Shaping a minibinder for a PepSY domain-containing protein

The target is a PepSY domain-containing protein from Rhodobacterales, and the sequence here may cover just one domain of it.

Target sequence: MSSATLAAGCFAMIIEISSSGGFGGIPAAAMHKRIDVDQQAPSLRQEICEAFEPRDLRQLAARSGNSRGADLMVYRITVTDRQDGPHVYDIREDQLPAEILDLIDQM

The site combines loops, strands and helices. Its nonpolar surface includes loop residues F23, I26 and M31, helix residues A28, A29 and L101, and strand residue M73. The target also presents a stretch of strand at H32 and K33, and the acidic side chains of D71, E93, D102 and D105.

Starting binder: PSDLEVFKIMRKFLEENEPPDEKVIRRLLSIADKVKDPDFRHFLKNGLNKHLEVLKMGDKKERPKEKERIRRKFLRFLKYFIQQMEKAQ

This 89-residue minibinder meets the target with helices 3 and 4. Each step makes one or more replacements in the parent sequence, meaning the best design so far, and compares the variant with it. All structures and binding effects here are computed predictions, and none is an experimental measurement.

Problem: Categorise F to V at binder position 77: affinity-enhancing, affinity-reducing or affinity-neutral.

Solution: Affinity-reducing, by prediction. F77 on helix 4 rests against target S19, M31 and M73, whereas the variant has no reliably modelled binding position. Valine is also nonpolar, but probably too short to fill the space the ring occupies. The parent sequence keeps F77.

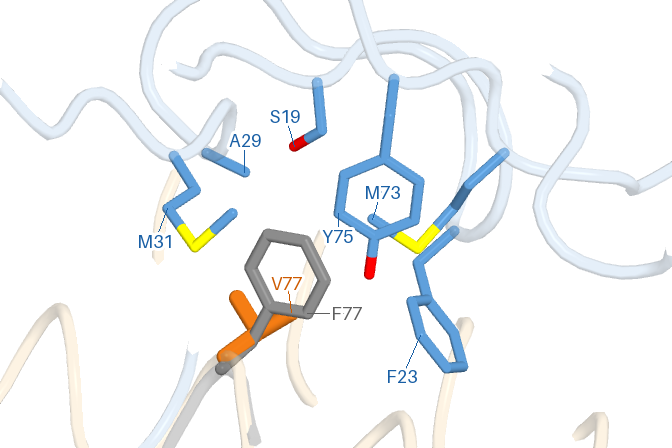
F to V at binder position 77 near target S19, M31 and M73, with the old side chain gray, the new one orange and target residues blue. Here and below, any dashes link polar atoms that lie close in one sampled model; the description keeps to bonds found in a majority of the models.

Problem: If we swap R to H at position 76, does the binder hold onto the target any differently?

Solution: Yes, its predicted hold weakens. R76 on helix 4 lies along target M31 and L101 and forms a salt bridge with target D105. With histidine, the binder's placement becomes uncertain. A shorter, mostly uncharged side chain presumably does neither job well, and R76 stays.

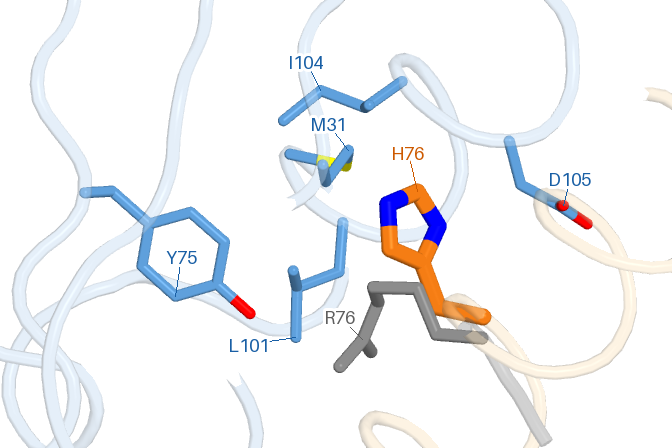
R to H at binder position 76, with target M31, L101 and D105.

Problem: Can a variant with D to W at position 39 out-bind the parent sequence?

Solution: No, it is predicted to fall short. D39 on helix 3 touches target I26, and the tryptophan variant yields no dependable complex. Although that neighbour is nonpolar, the bulky ring may not fit beside it. D39 is retained.

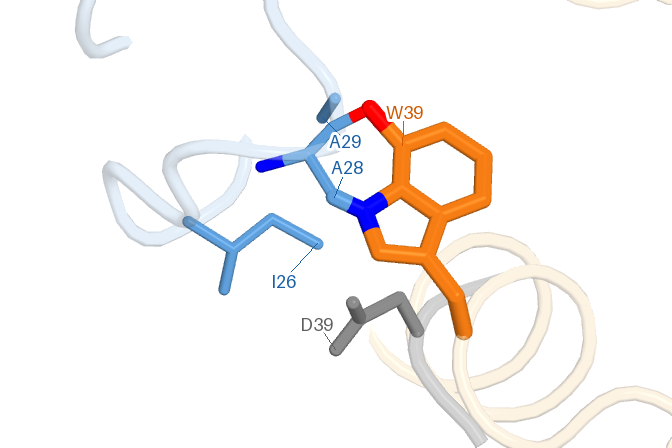
D to W at binder position 39, with target I26, A28 and A29.

Problem: Categorise H to F at binder position 42: does it enhance affinity, reduce it or leave it alone?

Solution: The prediction is affinity-neutral. Either ring at this helix 3 position leans on target I26, so the two may serve much the same purpose. Binder N46 gains a hydrogen bond to the backbone of target F23, without an evident net benefit. The parent sequence is unchanged.

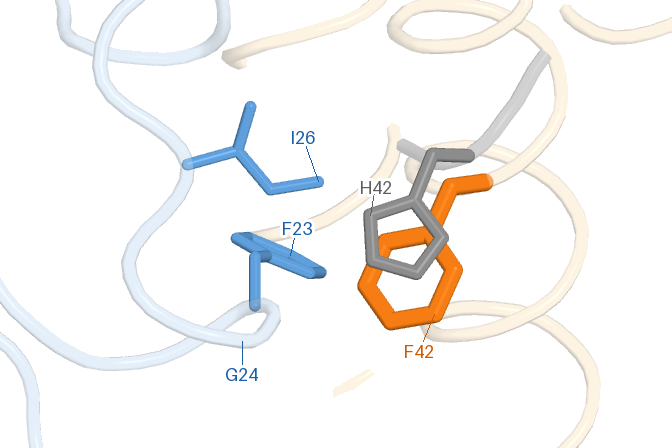
H to F at binder position 42, with target F23, G24 and I26.

Problem: If we swap in both H to L at position 42 and F to E at position 74, does the binder hold on any differently?

Solution: Yes, it is predicted to hold on better. L42 keeps the contact with target I26, and E74 on helix 4 sits against target F23 as the phenylalanine did. Leucine may suit the nonpolar I26 better than histidine does, but the contact partners are unchanged and neither replacement can take the credit alone. Both enter the parent sequence.

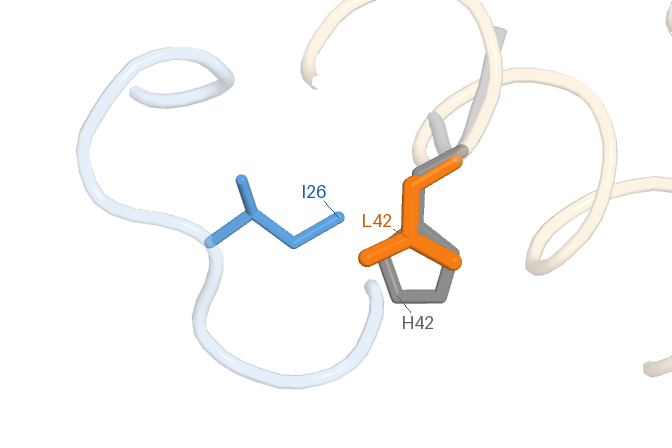
H to L at binder position 42, beside target I26.

Problem: Can F to V at position 77, made in this updated binder, out-bind the parent sequence?

Solution: No, it falls far short in the prediction. F77 still meets target S19, M31 and M73, and valine again leaves the binder without a convincing placement. A loss in both backgrounds suggests that this position needs the reach of a larger side chain. F77 stays.

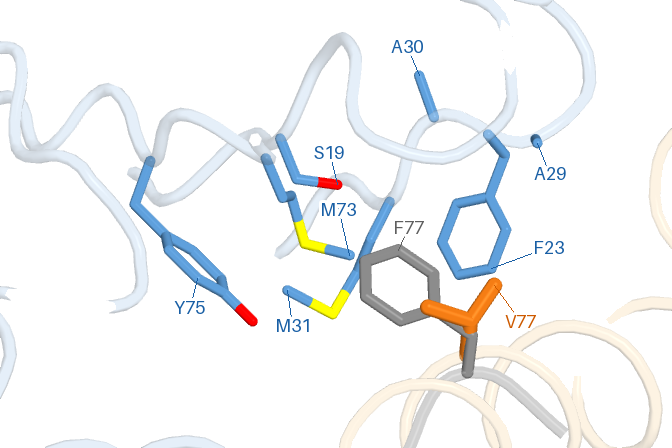
F to V at binder position 77, with target S19, A29, M31 and M73.

Problem: Categorise E to L at binder position 74: affinity-enhancing, affinity-reducing or affinity-neutral.

Solution: Affinity-enhancing, as modelled. Both side chains contact target F23, but leucine offers the ring a hydrocarbon surface and probably avoids the cost of partly shielding a charge from water. This step compares leucine only with glutamate, so it does not rank it against the original phenylalanine. L74 is carried forward.

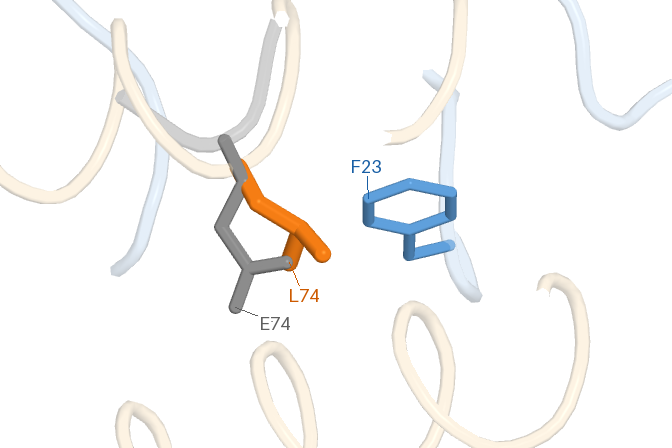
E to L at binder position 74, beside target F23.

Problem: With R to E at position 72 and F to Y at position 81, does the binder grip the target any differently?

Solution: Yes, its computed grip is much weaker. Both positions are on helix 4. R72 forms a salt bridge with target D102, while E72 finds no lasting partner. Y81 preserves the ring's contact with target A29 and adds hydrogen bonds to the backbone of target A29 and A30, and binder F40 also comes against A29.

Reversing the charge that faces D102 could outweigh those gains, though the tyrosine may carry a cost of its own. The pair cannot be separated here, and neither is kept.

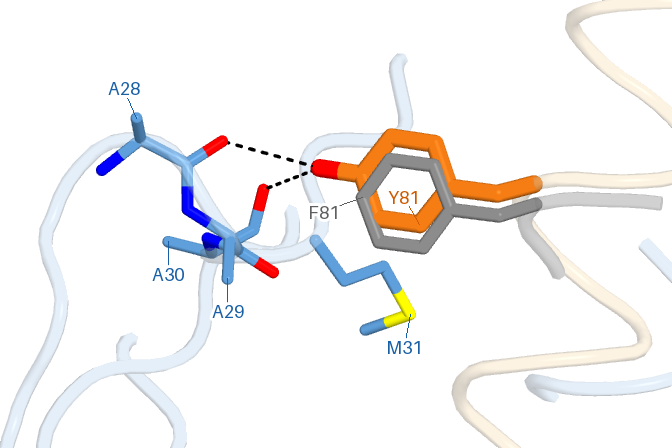
F to Y at binder position 81, with target A28, A29, A30 and M31.

Problem: Can a variant with F to R at position 40 out-bind the parent sequence?

Solution: No, its predicted binding is weaker. F40 on helix 3 only grazes target A28, and arginine makes no consistent contact, so the interface explains little of this result. The ring may instead help support the binder's own fold. F40 remains.

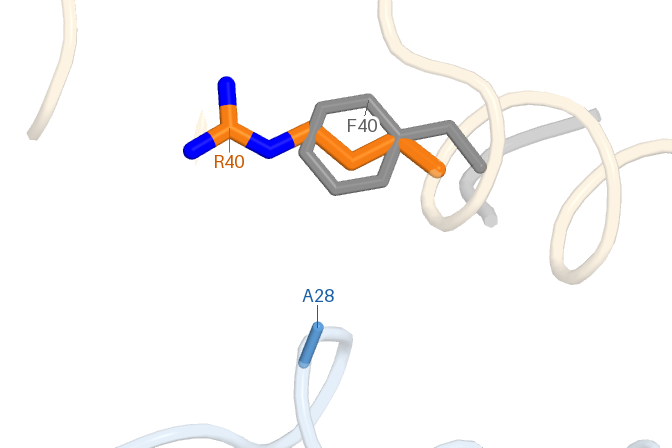
F to R at binder position 40, near target A28.

Problem: Is K to D at binder position 73 affinity-enhancing, affinity-reducing or affinity-neutral?

Solution: Strongly affinity-enhancing, according to the prediction. K73 on helix 4 contacts target F23 and M73, donates a hydrogen bond to the backbone of target D71 and forms a salt bridge with target E93. Aspartate retains only the F23 contact and puts a negative charge near the negative E93. Meanwhile, binder R69 comes to rest against E93.

These contacts do not readily explain the gain. One possibility is that the shorter side chain lets the helix settle more comfortably. D73 joins the parent sequence.

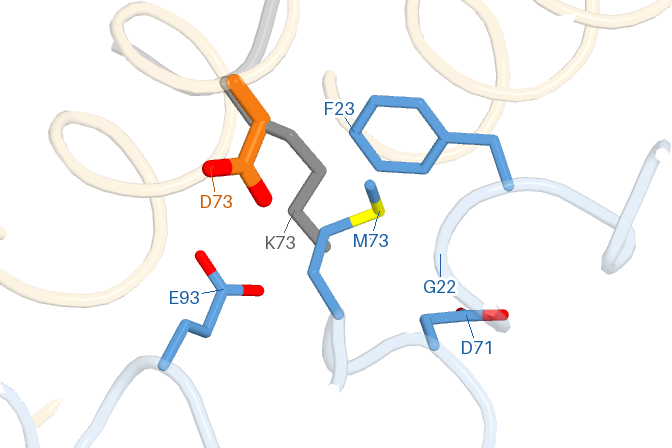
K to D at binder position 73, with target F23, D71, M73 and E93.

Problem: If we swap in G to D at position 47 and I to V at position 70, does the binder's hold change?

Solution: Yes, the predicted hold drops sharply. G47 on helix 3 just brushes target F23, and I70 on helix 4 presses against the same residue. The variant cannot be placed with confidence. Aspartate may crowd the ring with a charged group, while valine may withdraw some nonpolar support, and either or both could be responsible. The parent sequence keeps G47 and I70.

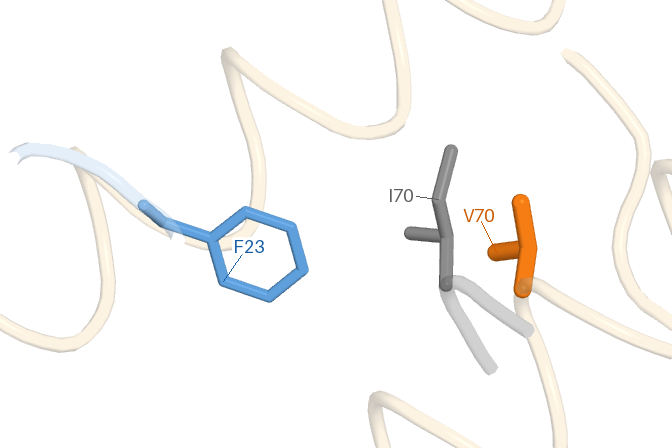
I to V at binder position 70 near target F23, with the variant laid onto the parent sequence's pose.

Problem: Can a variant with F to I at position 43 out-bind the parent sequence?

Solution: No, it is expected to bind far more weakly. From helix 3, F43 spans target F23, I26 and A29, and with isoleucine no trustworthy arrangement emerges. The smaller, branched side chain probably cannot cover this patch as a broad, flat ring does. F43 is kept.

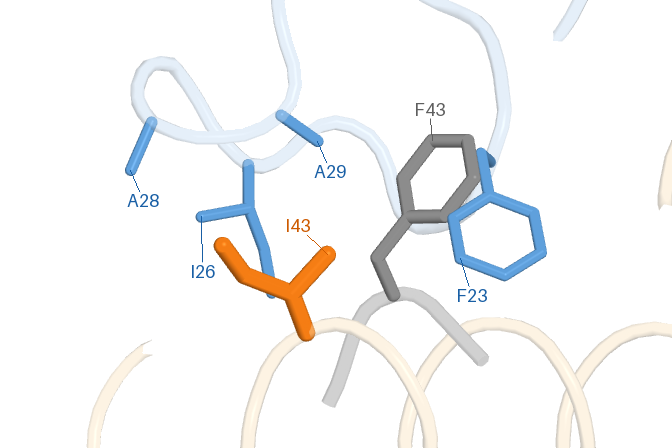
F to I at binder position 43, with target F23, I26 and A29.

Problem: Categorise K to R at binder position 50: affinity-enhancing, affinity-reducing or affinity-neutral.

Solution: Affinity-neutral in the prediction. At this helix 3 position, lysine and arginine each lie against target D71 and form a salt bridge with it. Either long, positive side chain appears sufficient, and the parent sequence keeps K50.

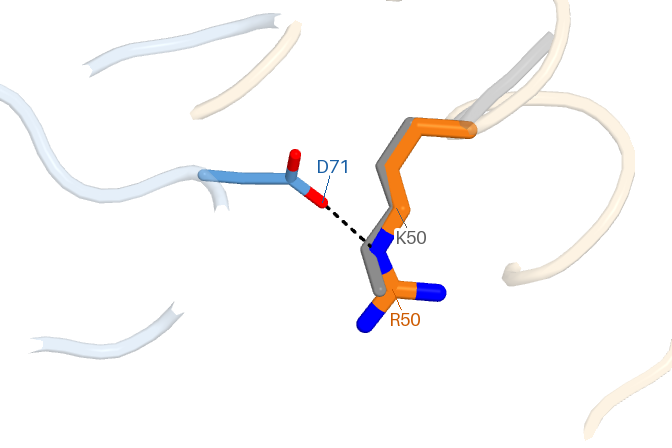
K to R at binder position 50, beside target D71.

Problem: If we swap R to V at position 76, does the binder hold onto the target any differently?

Solution: Yes, it loses much of its modelled hold. Arginine reaches across target M31 and L101 to pair with target D105, while the valine variant has no well-defined place on the target. Valine lacks both the length and the charge, which suggests that a small nonpolar group is not enough here. R76 stays.

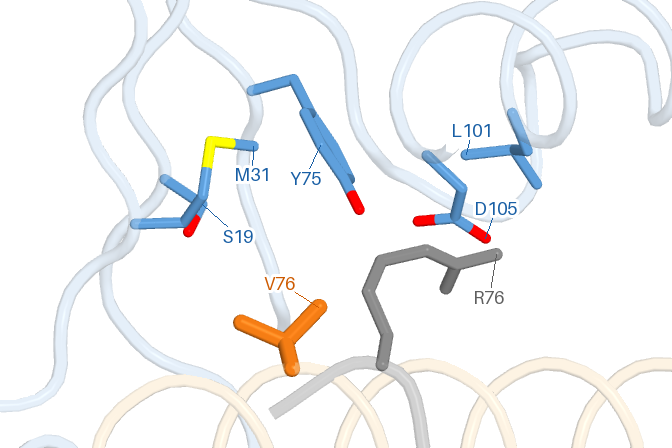
R to V at binder position 76, with target M31, L101 and D105.

Problem: Can a variant with F to L at position 43 out-bind the parent sequence?

Solution: No, the prediction puts it far behind. The ring's contacts with target F23, I26 and A29 give way to an uncertain complex. Leucine branches farther from the backbone than isoleucine yet also fares badly, pointing to the size or aromatic shape of phenylalanine as the likely requirement. F43 remains.

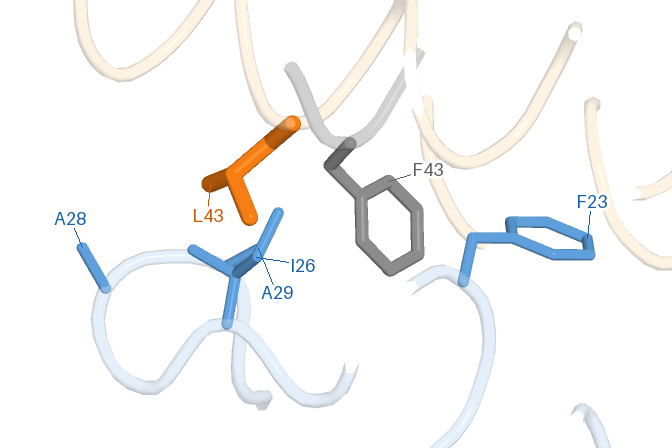
F to L at binder position 43 near target F23, I26 and A29, with the variant laid onto the parent sequence's pose.

Problem: Is R to N at binder position 76 affinity-enhancing, affinity-reducing or affinity-neutral?

Solution: Strongly affinity-reducing, as computed. No reliable bound arrangement replaces the one in which arginine meets target M31, L101 and D105. Asparagine can form hydrogen bonds, but it is short and neutral. Together with the histidine and valine steps, this suggests that reach, positive charge or both matter here. The parent sequence is unchanged.

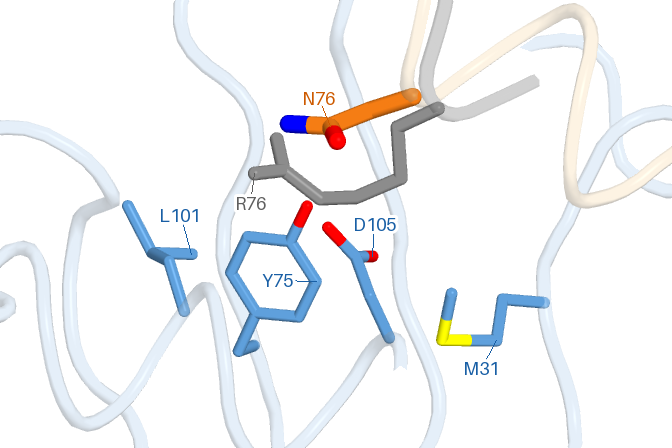
R to N at binder position 76 near target M31, L101 and D105, with the variant laid onto the parent sequence's pose.

The best design of the series differs from the start by H to L at position 42, K to D at position 73 and F to L at position 74, the last by way of glutamate. Its predicted binding is far better than the starting binder's, and its interface is modelled with confidence.

Final binder: PSDLEVFKIMRKFLEENEPPDEKVIRRLLSIADKVKDPDFRLFLKNGLNKHLEVLKMGDKKERPKEKERIRRDLLRFLKYFIQQMEKAQ

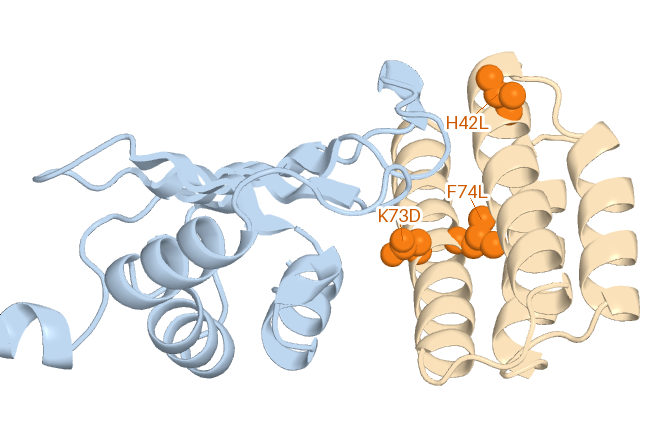
The whole final complex, with the target pale blue, the binder pale orange and the side chains that differ from the start as orange spheres.

For this target, the predictions favor close, largely nonpolar packing around its F23, I26 and A29. On the binder, that means phenylalanine at 43 and leucine rather than glutamate at 74, with L42 beside target I26. G47 and I70 are best left in place, although they are tested only as a pair. Position 77 prefers phenylalanine to valine in the earlier backgrounds, and in the final complex it lies against target A29, as does binder F81. Binder Y80 adds a hydrogen bond to the backbone of target H32, but its importance is untested.

Toward the target's acidic residues, the predictions favor arginine at binder position 76 for D105, and accept lysine or arginine at 50 for D71. Keeping binder R72 opposite D102 is prudent, though that evidence comes from a paired replacement. Binder position 73 is the exception to simple charge matching, since aspartate is strongly preferred to lysine despite the nearby target E93.

The changes to avoid, on these predictions, are smaller side chains at binder positions 43, 76 and 77, tryptophan at 39, arginine at 40, and the combinations of D47 with V70 and of E72 with Y81.